A binder for this site on ribosome maturation factor RimP, from Cytophagales, faces two kinds of surface at once. The edge of a β-strand offers backbone hydrogen bonds, while the helix beside it mixes nonpolar side chains with charged ones. Covering both means displacing water, and polar groups that lose their water need new partners.

The target sequence is: MSNLPDVGQEGHRNEQMNLKAKIAELATALLPDESFFLVHVDVSASRIKSKVTVLIDSDAGVKIDECAELSRKLGNQIEELNLIEAAYTLEVSSPGVDYPLTEARQFAKNKSRKLRVQLLDGGERVGVLEEVTEGGITVLVDGKKKEPPVQEVIPYTAIRKAQVLISFKE

The starting design, a 64-residue minibinder, is: MRKRFSVVTVELVDPDDPDDVLVLPEYVSDDPDDDEFIEAIQKAAKKLNKRKGYRPIVKNFRFV

The predicted pose of the binder on its target:
Amino acid sequence: MSNLPDVGQEGHRNEQMNLKAKIAELATALLPDESFFLVHVDVSASRIKSKVTVLIDSDAGVKIDECAELSRKLGNQIEELNLIEAAYTLEVSSPGVDYPLTEARQFAKNKSRKLRVQLLDGGERVGVLEEVTEGGITVLVDGKKKEPPVQEVIPYTAIRKAQVLISFKE
Amino acid sequence: MRKRFSVVTVELVDPDDPDDVLVLPEYVSDDPDDDEFIEAIQKAAKKLNKRKGYRPIVKNFRFV
């Protein structure tokens, strides 16, 4: 009888993390060109059905055919490599407008939009996104009722969460 | 290589109003590698004659 180490729990965790990482690797390799980037991959597994969610974005926006083509190609890779045994759903989309912004490319697409920026120190800023650099953003922060707006430079490293605020039409 | 039966749905979401969703007809295929599949999705989207700013969500159900 062989003395094998007990890797059952660690092996299952590593396999699930490996699956997510593998899908992210495949999706990135299948992007149409350098203007596209992977935003997020989520893998939700159950004993009956798995769900894979892939969010991509592009400097010019993402169209139906680009999502459909990635869905086809990625699905074919998942089948060819036999990565998922059970029935599954593969969802490919771009992030919704309220999806948190984390990278300069995401912020750049939203220049002139109103943001809610929550800071790591617990502070919050609400204002219009004016500039985006590799190190951070410049926001025209709403002043108090009788005060003018104030420009504030916020480094990415100070941001806990940033979201576009959706305005109602009048 | 085994191929799965595929059911694809596409939702078009207004980027400024997540409640404004257009749902395209389902597309069913036993060979999702076929260009006919992609062409059918694109043809349905063109019929809507909608603003190109809509956010697409492609849901591909893969069955054994």
């Amino acid at each position: 009888m062989s003395n094998l180490p007990d890797v059952g729990q660690e092996g299952h965790r590593n396999e699930q993390m490996n699956l997510k990482a593998k899908i992210a690797e495949l999706a990135t390799a299948l992007l149409p060109d350098e203007s596209f980037f992977l935003v997020h991959v989520d893998v939700s597994a159950s004993r009956i059905k798995s769900k894979v969610t892939v969010l991509i974005d592009s400097d010019a926006g993402v169209k139906i055919d680009e999502c459909a083509e990635l869905s086809r190609k990625l699905g074919n890779q998942i089948e060819e490599l036999n990565l998922i045994e059970a029935a599954y759903t593969l969802e490919v989309s771009s992030p919704g407008v309220d999806y948190p912004l984390t990278e300069a490319r995401q912020f750049a697409k939203n220049k002139s939009r109103k943001l809610r920026v929550q800071l790591l120190d617990g502070g919050e800023r609400v204002g219009v996104l004016e500039e985006v650099t590799e190190g951070g953003i410049t926001v025209l922060v709403d002043g108090k009722k009788k005060e003018p707006p104030v420009q504030e430079v916020i480094p990415y490293t100070a941001i806990r969460k940033a979201q576009v605020l959706i305005s109602f039409k009048e | 290589m085994r191929k799965r039966f595929s059911v694809v749905t596409v939702e078009l979401v207004d980027p400024d109003d997540p409640d404004d969703v257009l749902v395209l007809p389902e597309y069913v295929s036993d060979d999702p590698d076929d260009d006919e599949f992609i062409e059918a999705i694109q043809k349905a989207a063109k019929k809507l004659n909608k603003r190109k700013g809509y956010r697409p969500i492609v849901k591909n159900f893969r069955f054994v």

All structures and binding changes here are computed rather than measured, and reflect a model's assessment of each mutant's interface. Each mutant is made from, and compared with, the best design so far, called the template. At the outset, the binder's fourth strand (residues 55 to 62) pairs with the target's strand around Leu90 and Val92, and its first helix lies against the target's helix.

## Mutant 1: I38E

Ile38, in the binder's helix, rests against target Ala68, Glu69 and Arg72. Predicted affinity for the I38E mutant stays about the same, and the template is unchanged. Glu38 forms a salt bridge with Arg72 but gives up the other two contacts, so the charge pair may simply repay the lost packing.

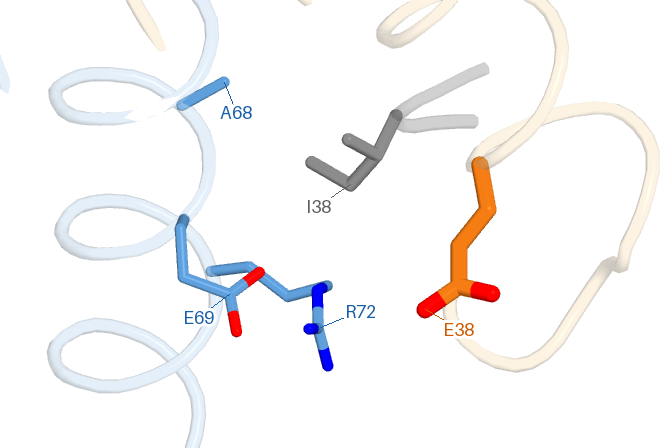
I38E beside target Ala68, Glu69 and Arg72, with the old side chain in gray, the new one in orange and target residues in blue. Dashes in these pictures mark polar contacts in a single prediction; a bond that most other predictions lack is treated as absent in the text.

## Mutant 2: D14N

Asp14, in the binder's first strand, has no lasting contact with the target. The D14N mutant is predicted to bind more tightly than the template, and it becomes the new template. Asn14 makes no steady contact either, although binder Asp16 now touches target Ile166. Removing a negative charge might help near an acidic surface, but the contacts do not clearly explain the gain.

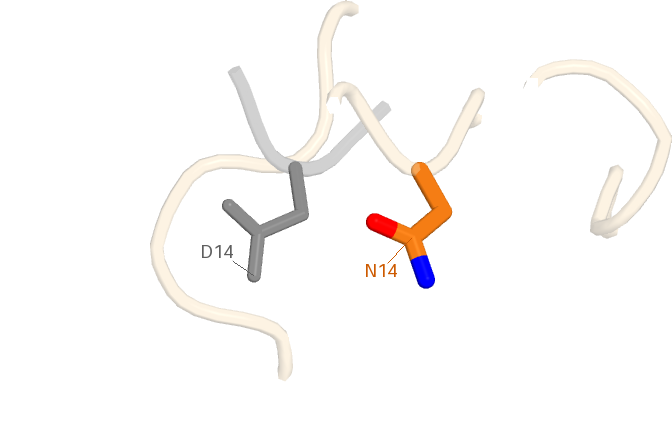
D14N, with no target residue close enough to draw.

## Mutant 3: V58M

Val58, in the binder's pairing strand, sits against target Cys67 and Ala68 and shares a backbone hydrogen bond with Val92. The V58M mutant is expected to bind worse and is set aside. Met58 keeps these contacts and also reaches target Ile64. A long, flexible side chain may fit this space less comfortably than a β-branched one, which also favors strand geometry.

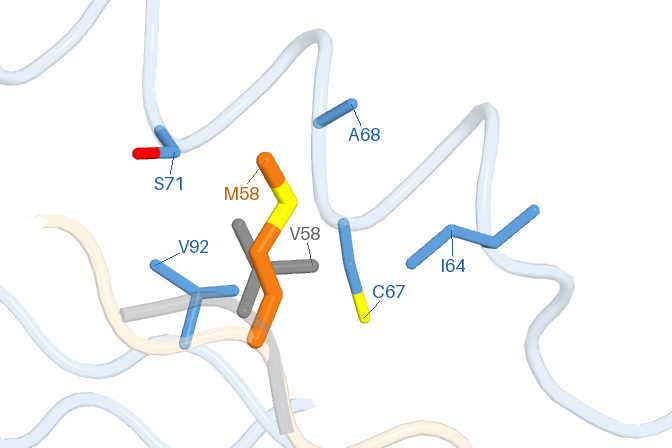
V58M among target Ile64, Cys67, Ala68, Ser71 and Val92.

## Mutant 4: I57A

Binder Ile57, in the same strand, lies across target Glu91 and Ser93. Predicted affinity for I57A falls sharply, and the edit is dropped. The model cannot place this mutant reliably, so there are no new contacts to read. A lone methyl group is presumably too small to cover the neighboring target strand.

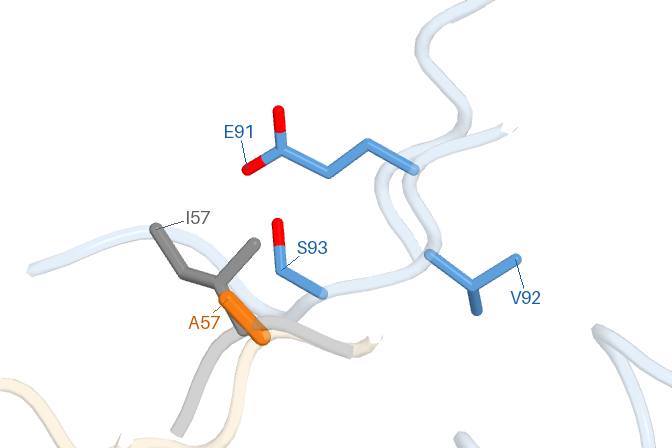
I57A with target Glu91, Val92 and Ser93.

## Mutant 5: N60A

Binder Asn60 pairs through its backbone with target Leu90. The N60A mutant is predicted to bind less tightly than the template, which is retained. The backbone bond survives with Ala60, so it cannot account for the loss. Asn60 hydrogen-bonds to target Ser71 in the starting design, hinting that a polar side chain suits these surroundings.

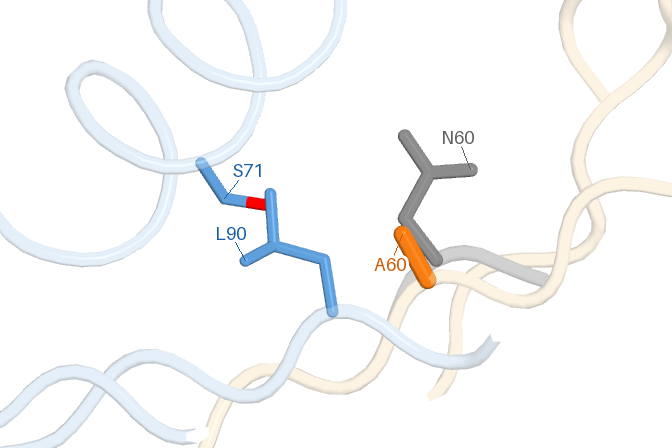
N60A near target Ser71 and Leu90.

## Mutant 6: R55T

Arg55 begins the binder's pairing strand, hydrogen-bonding to the backbone of target Ser94 and lying along Pro95 and Gly96. As modelled, the R55T mutant binds worse and is not kept. Thr55 has no steady partner, and binder Ile57 loses its contact with target Glu91. Threonine seems too short to reach the target's loop.

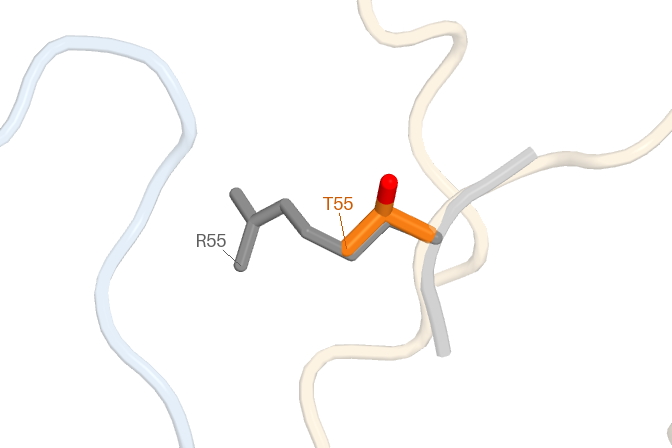
R55T, with the old binder laid onto the new pose and no target residue near enough to draw.

## Mutant 7: P56D

Pro56, next along the binder's strand, touches target Ile64. Predicted affinity for P56D drops steeply, and the template stands. No dependable bound arrangement emerges. A likely reason is the cost of placing a carboxylate against a nonpolar patch, together with the loss of proline's restraint on the backbone.

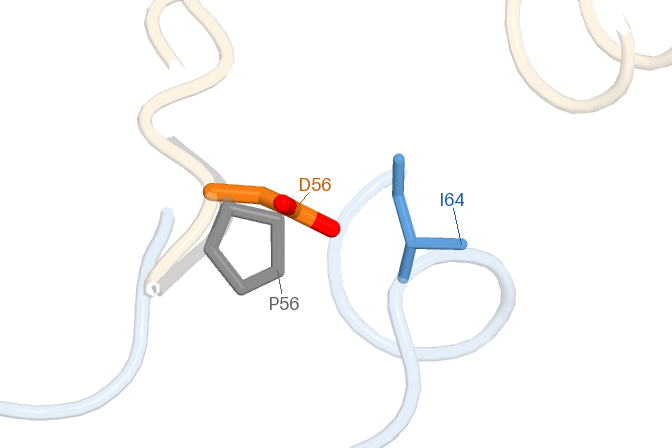
P56D laid onto the earlier design's pose, beside target Ile64.

## Mutant 8: M1L+V58I

Binder Met1, at the chain's start, has no steady contact, while Val58 meets target Cys67 and Ala68. The M1L+V58I mutant is predicted to bind about as tightly as the template, and neither edit is carried forward. Leu1 remains unengaged; Ile58 keeps valine's contacts and adds target Ser71. This fits a preference for β-branching at position 58, though the two edits are not tested separately.

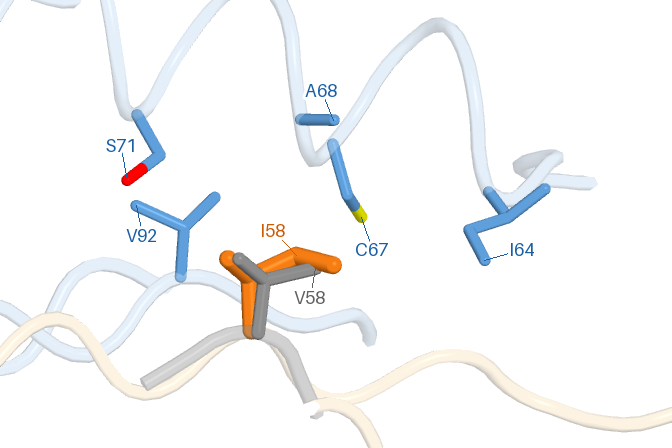
V58I among target Ile64, Cys67, Ala68, Ser71 and Val92.

## Mutant 9: R55Y

An aromatic ring replaces binder Arg55, which engages the target's loop from Ser94 to Gly96. The R55Y mutant is expected to bind worse, so arginine stays. Tyr55 touches only Gly96, and the hydrogen bond to Ser94 is gone. Since threonine also loses that bond, the loop appears to need arginine's combination of reach and hydrogen-bond donors more than mere bulk.

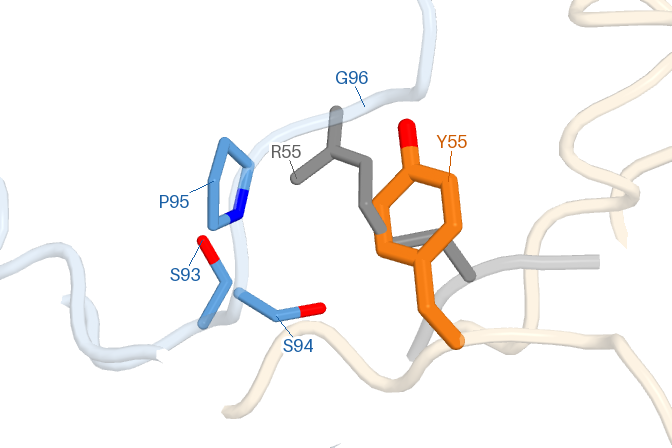
R55Y beside target Ser93, Ser94, Pro95 and Gly96.

## Mutant 10: R62M

Arg62 ends the binder's pairing strand, against target Gly75, Glu79 and Tyr88. Predicted affinity for R62M is essentially unchanged, and so is the template. Met62 still contacts Glu79 and Tyr88 and preserves the backbone bond to Tyr88. The long side chain and the strand pairing may therefore matter more here than the charge.

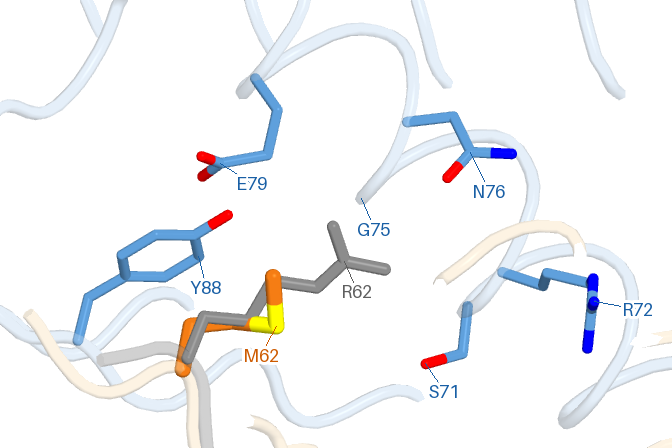
R62M with nearby target residues, including Gly75, Glu79 and Tyr88.

## Mutant 11: P15L+F61T

Pro15, in a binder loop, only grazes target Val97 and Ile166, while Phe61, in the pairing strand, leans on target Thr89. The P15L+F61T mutant is predicted to bind more tightly than the template, and both edits are carried forward.

Thr61 now hydrogen-bonds to Thr89. Leu15 makes only glancing contacts, but its neighbor Asp16 gains a salt bridge with target Arg113. Either a strand-favoring polar residue or a repositioned loop could be responsible, and this mutant cannot distinguish them.

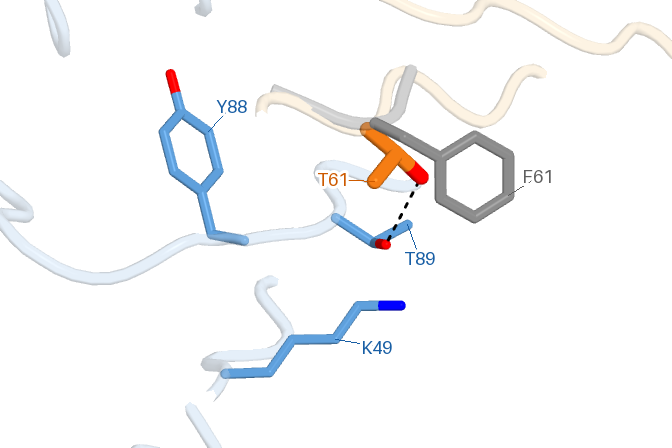
F61T near target Lys49, Tyr88 and Thr89.

## Mutant 12: P56Y+K59V

In the present template, binder Pro56 nestles among target Val62, Lys63, Ile64 and Cys67, and binder Lys59 lies against target Glu91. The P56Y+K59V mutant is expected to bind far worse and is discarded. The model finds no convincing way to seat it. Tyrosine may be too large for proline's niche, which would agree with the sensitivity seen in P56D, but removing lysine from beside Glu91 could also contribute.

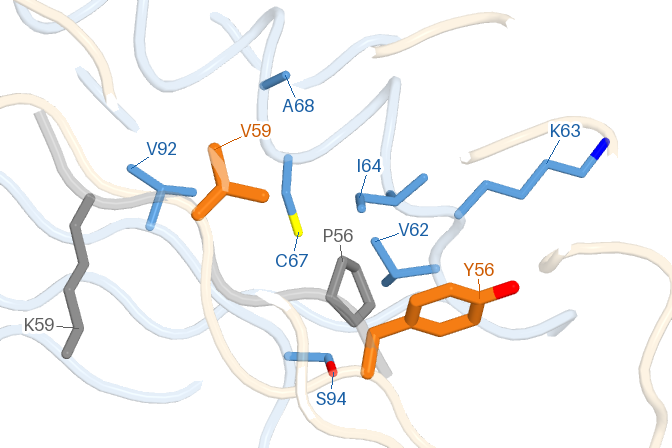
P56Y+K59V with nearby target residues, including Val62, Lys63, Ile64 and Cys67.

## Mutant 13: I38V

This edit trims one carbon from the binder's helical Ile38, which here contacts target Arg72. Predicted affinity for I38V holds level, and isoleucine is retained. Val38 scarcely reaches Arg72. Together with I38E, this suggests that the exact packing at position 38 contributes little.

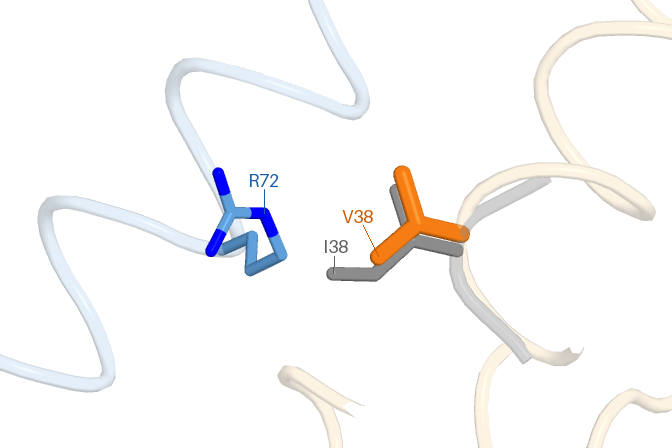
I38V beside target Arg72.

## Mutant 14: N60E

Binder Asn60 is held to the target by its backbone bond with Leu90. The N60E mutant is predicted to bind more tightly than the template, and takes its place. Glu60 keeps that bond and forms a salt bridge with target Arg72, while binder Asp33 loses its links to target Arg72 and Asn76. Glutamate plausibly lets one residue hold both the target's strand and its helix, through a polar interaction that alanine cannot offer.

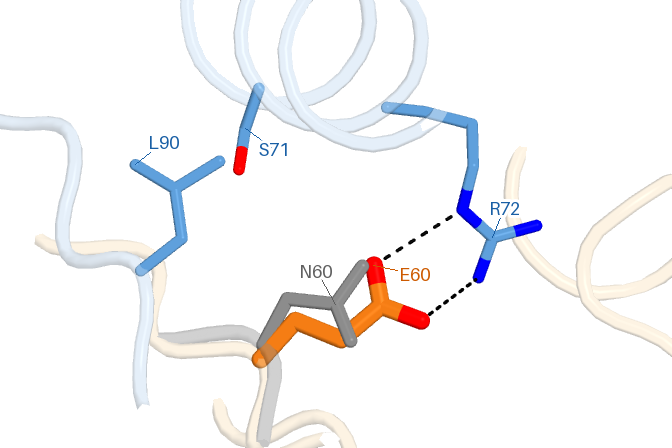
N60E with target Ser71, Arg72 and Leu90.

## Mutant 15: R4V

Arg4, in the binder's opening loop, forms a salt bridge with target Glu79, touches Tyr88 and hydrogen-bonds to the backbone of Ile84, Glu85 and Ala86. As modelled, the R4V mutant binds about equally well and is not adopted. Val4 loses all these contacts, but the binder shifts and its Arg2 takes up the bonds to Glu85 and Ala86. The nearby arginine apparently compensates.

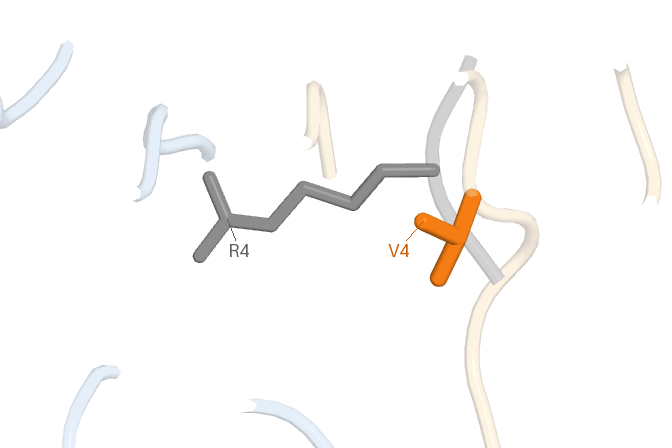
R4V, with the old binder laid onto the new pose and no target residue within drawing range.

## Mutant 16: I57Y

Tyrosine replaces binder Ile57 over target Glu91 and Ser93. Predicted affinity for I57Y stays about the same, leaving the template in place. Tyr57 covers both residues and adds a hydrogen bond to Glu91. Set beside I57A, this suggests that sufficient bulk is what counts, while the extra bond may only replace one made with water.

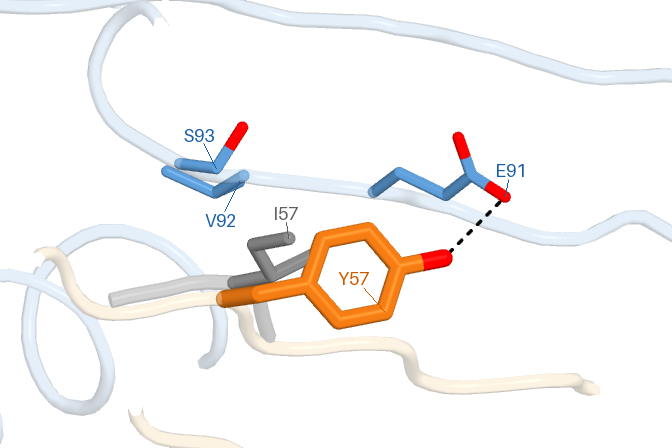
I57Y over target Glu91, Val92 and Ser93.

## Mutant 17: P32L+F63L

Both positions lie in binder loops, where Pro32 brushes target Arg72 and Asn76, and Phe63 brushes target Ala87. The P32L+F63L mutant is predicted to bind less tightly than the template, and neither edit is kept. Leu32 gains contact with target Glu79, while Leu63 remains marginal. The contacts do not explain the loss; either edit might disturb the binder's own structure.

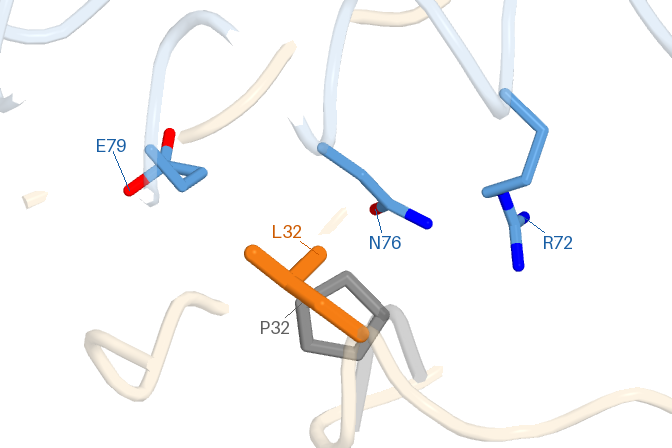
P32L near target Arg72, Asn76 and Glu79.

## Mutant 18: I41Y

Ile41, in the binder's helix, fits against target Asp65 and Ala68. The I41Y mutant is expected to bind worse and is set aside. Tyr41 contacts target Ile64 instead, and binder Phe37 loses its hold on Ala68. The ring may be too bulky for the close approach of the two helices.

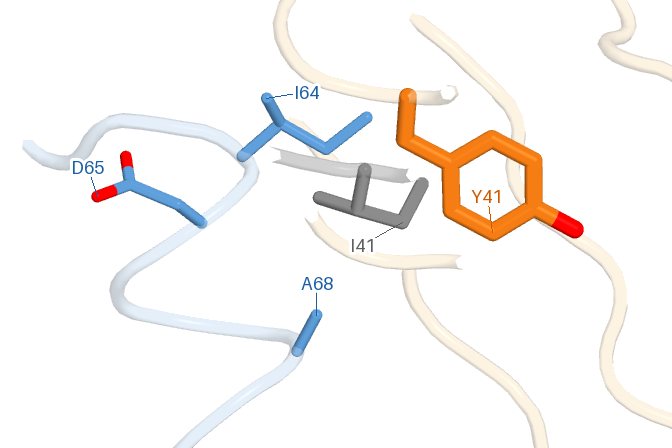
I41Y beside target Ile64, Asp65 and Ala68.

## The resulting design

The best design overall is mutant 14, which carries D14N+P15L+N60E+F61T. Its interface is modelled with confidence, and it is predicted to bind far better than the starting design.

Its sequence is: MRKRFSVVTVELVNLDDPDDVLVLPEYVSDDPDDDEFIEAIQKAAKKLNKRKGYRPIVKETRFV

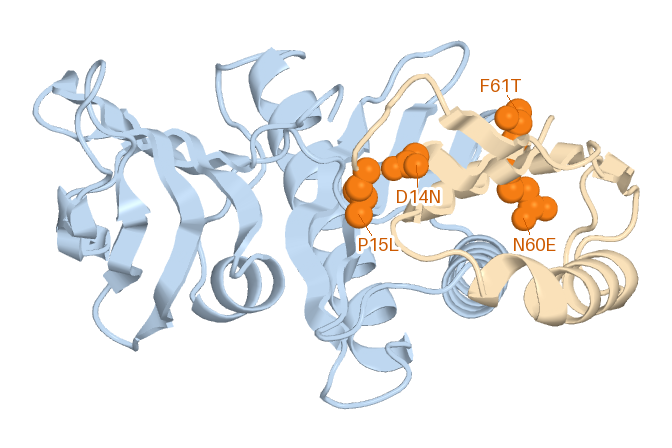
The final complex, with the target in pale blue, the binder in pale orange and side chains that differ from the start as orange spheres.

The predictions favor a binder whose strand, from position 55 to 62, pairs with the backbone of target Tyr88, Leu90, Val92 and Ser94. Along it they prefer arginine at 55 to reach the target's loop, proline at 56 against target Ile64, a substantial side chain such as isoleucine or tyrosine at 57, and a β-branched nonpolar one at 58. Glutamate at 60 adds a salt bridge to target Arg72. Threonine at 61 is favored in combination with leucine at 15, and asparagine is preferred to aspartate at 14, for unclear reasons. Binder positions 4, 38 and 62 tolerate the replacements tried, despite their contacts.

The predictions argue most strongly against shrinking residue 57 to alanine or placing aspartate, and possibly a large ring, at 56. They also disfavor threonine or tyrosine at 55, methionine at 58, alanine at 60, the paired leucines at 32 and 63, and tyrosine at 41, where the smaller isoleucine appears to suit the target's helix.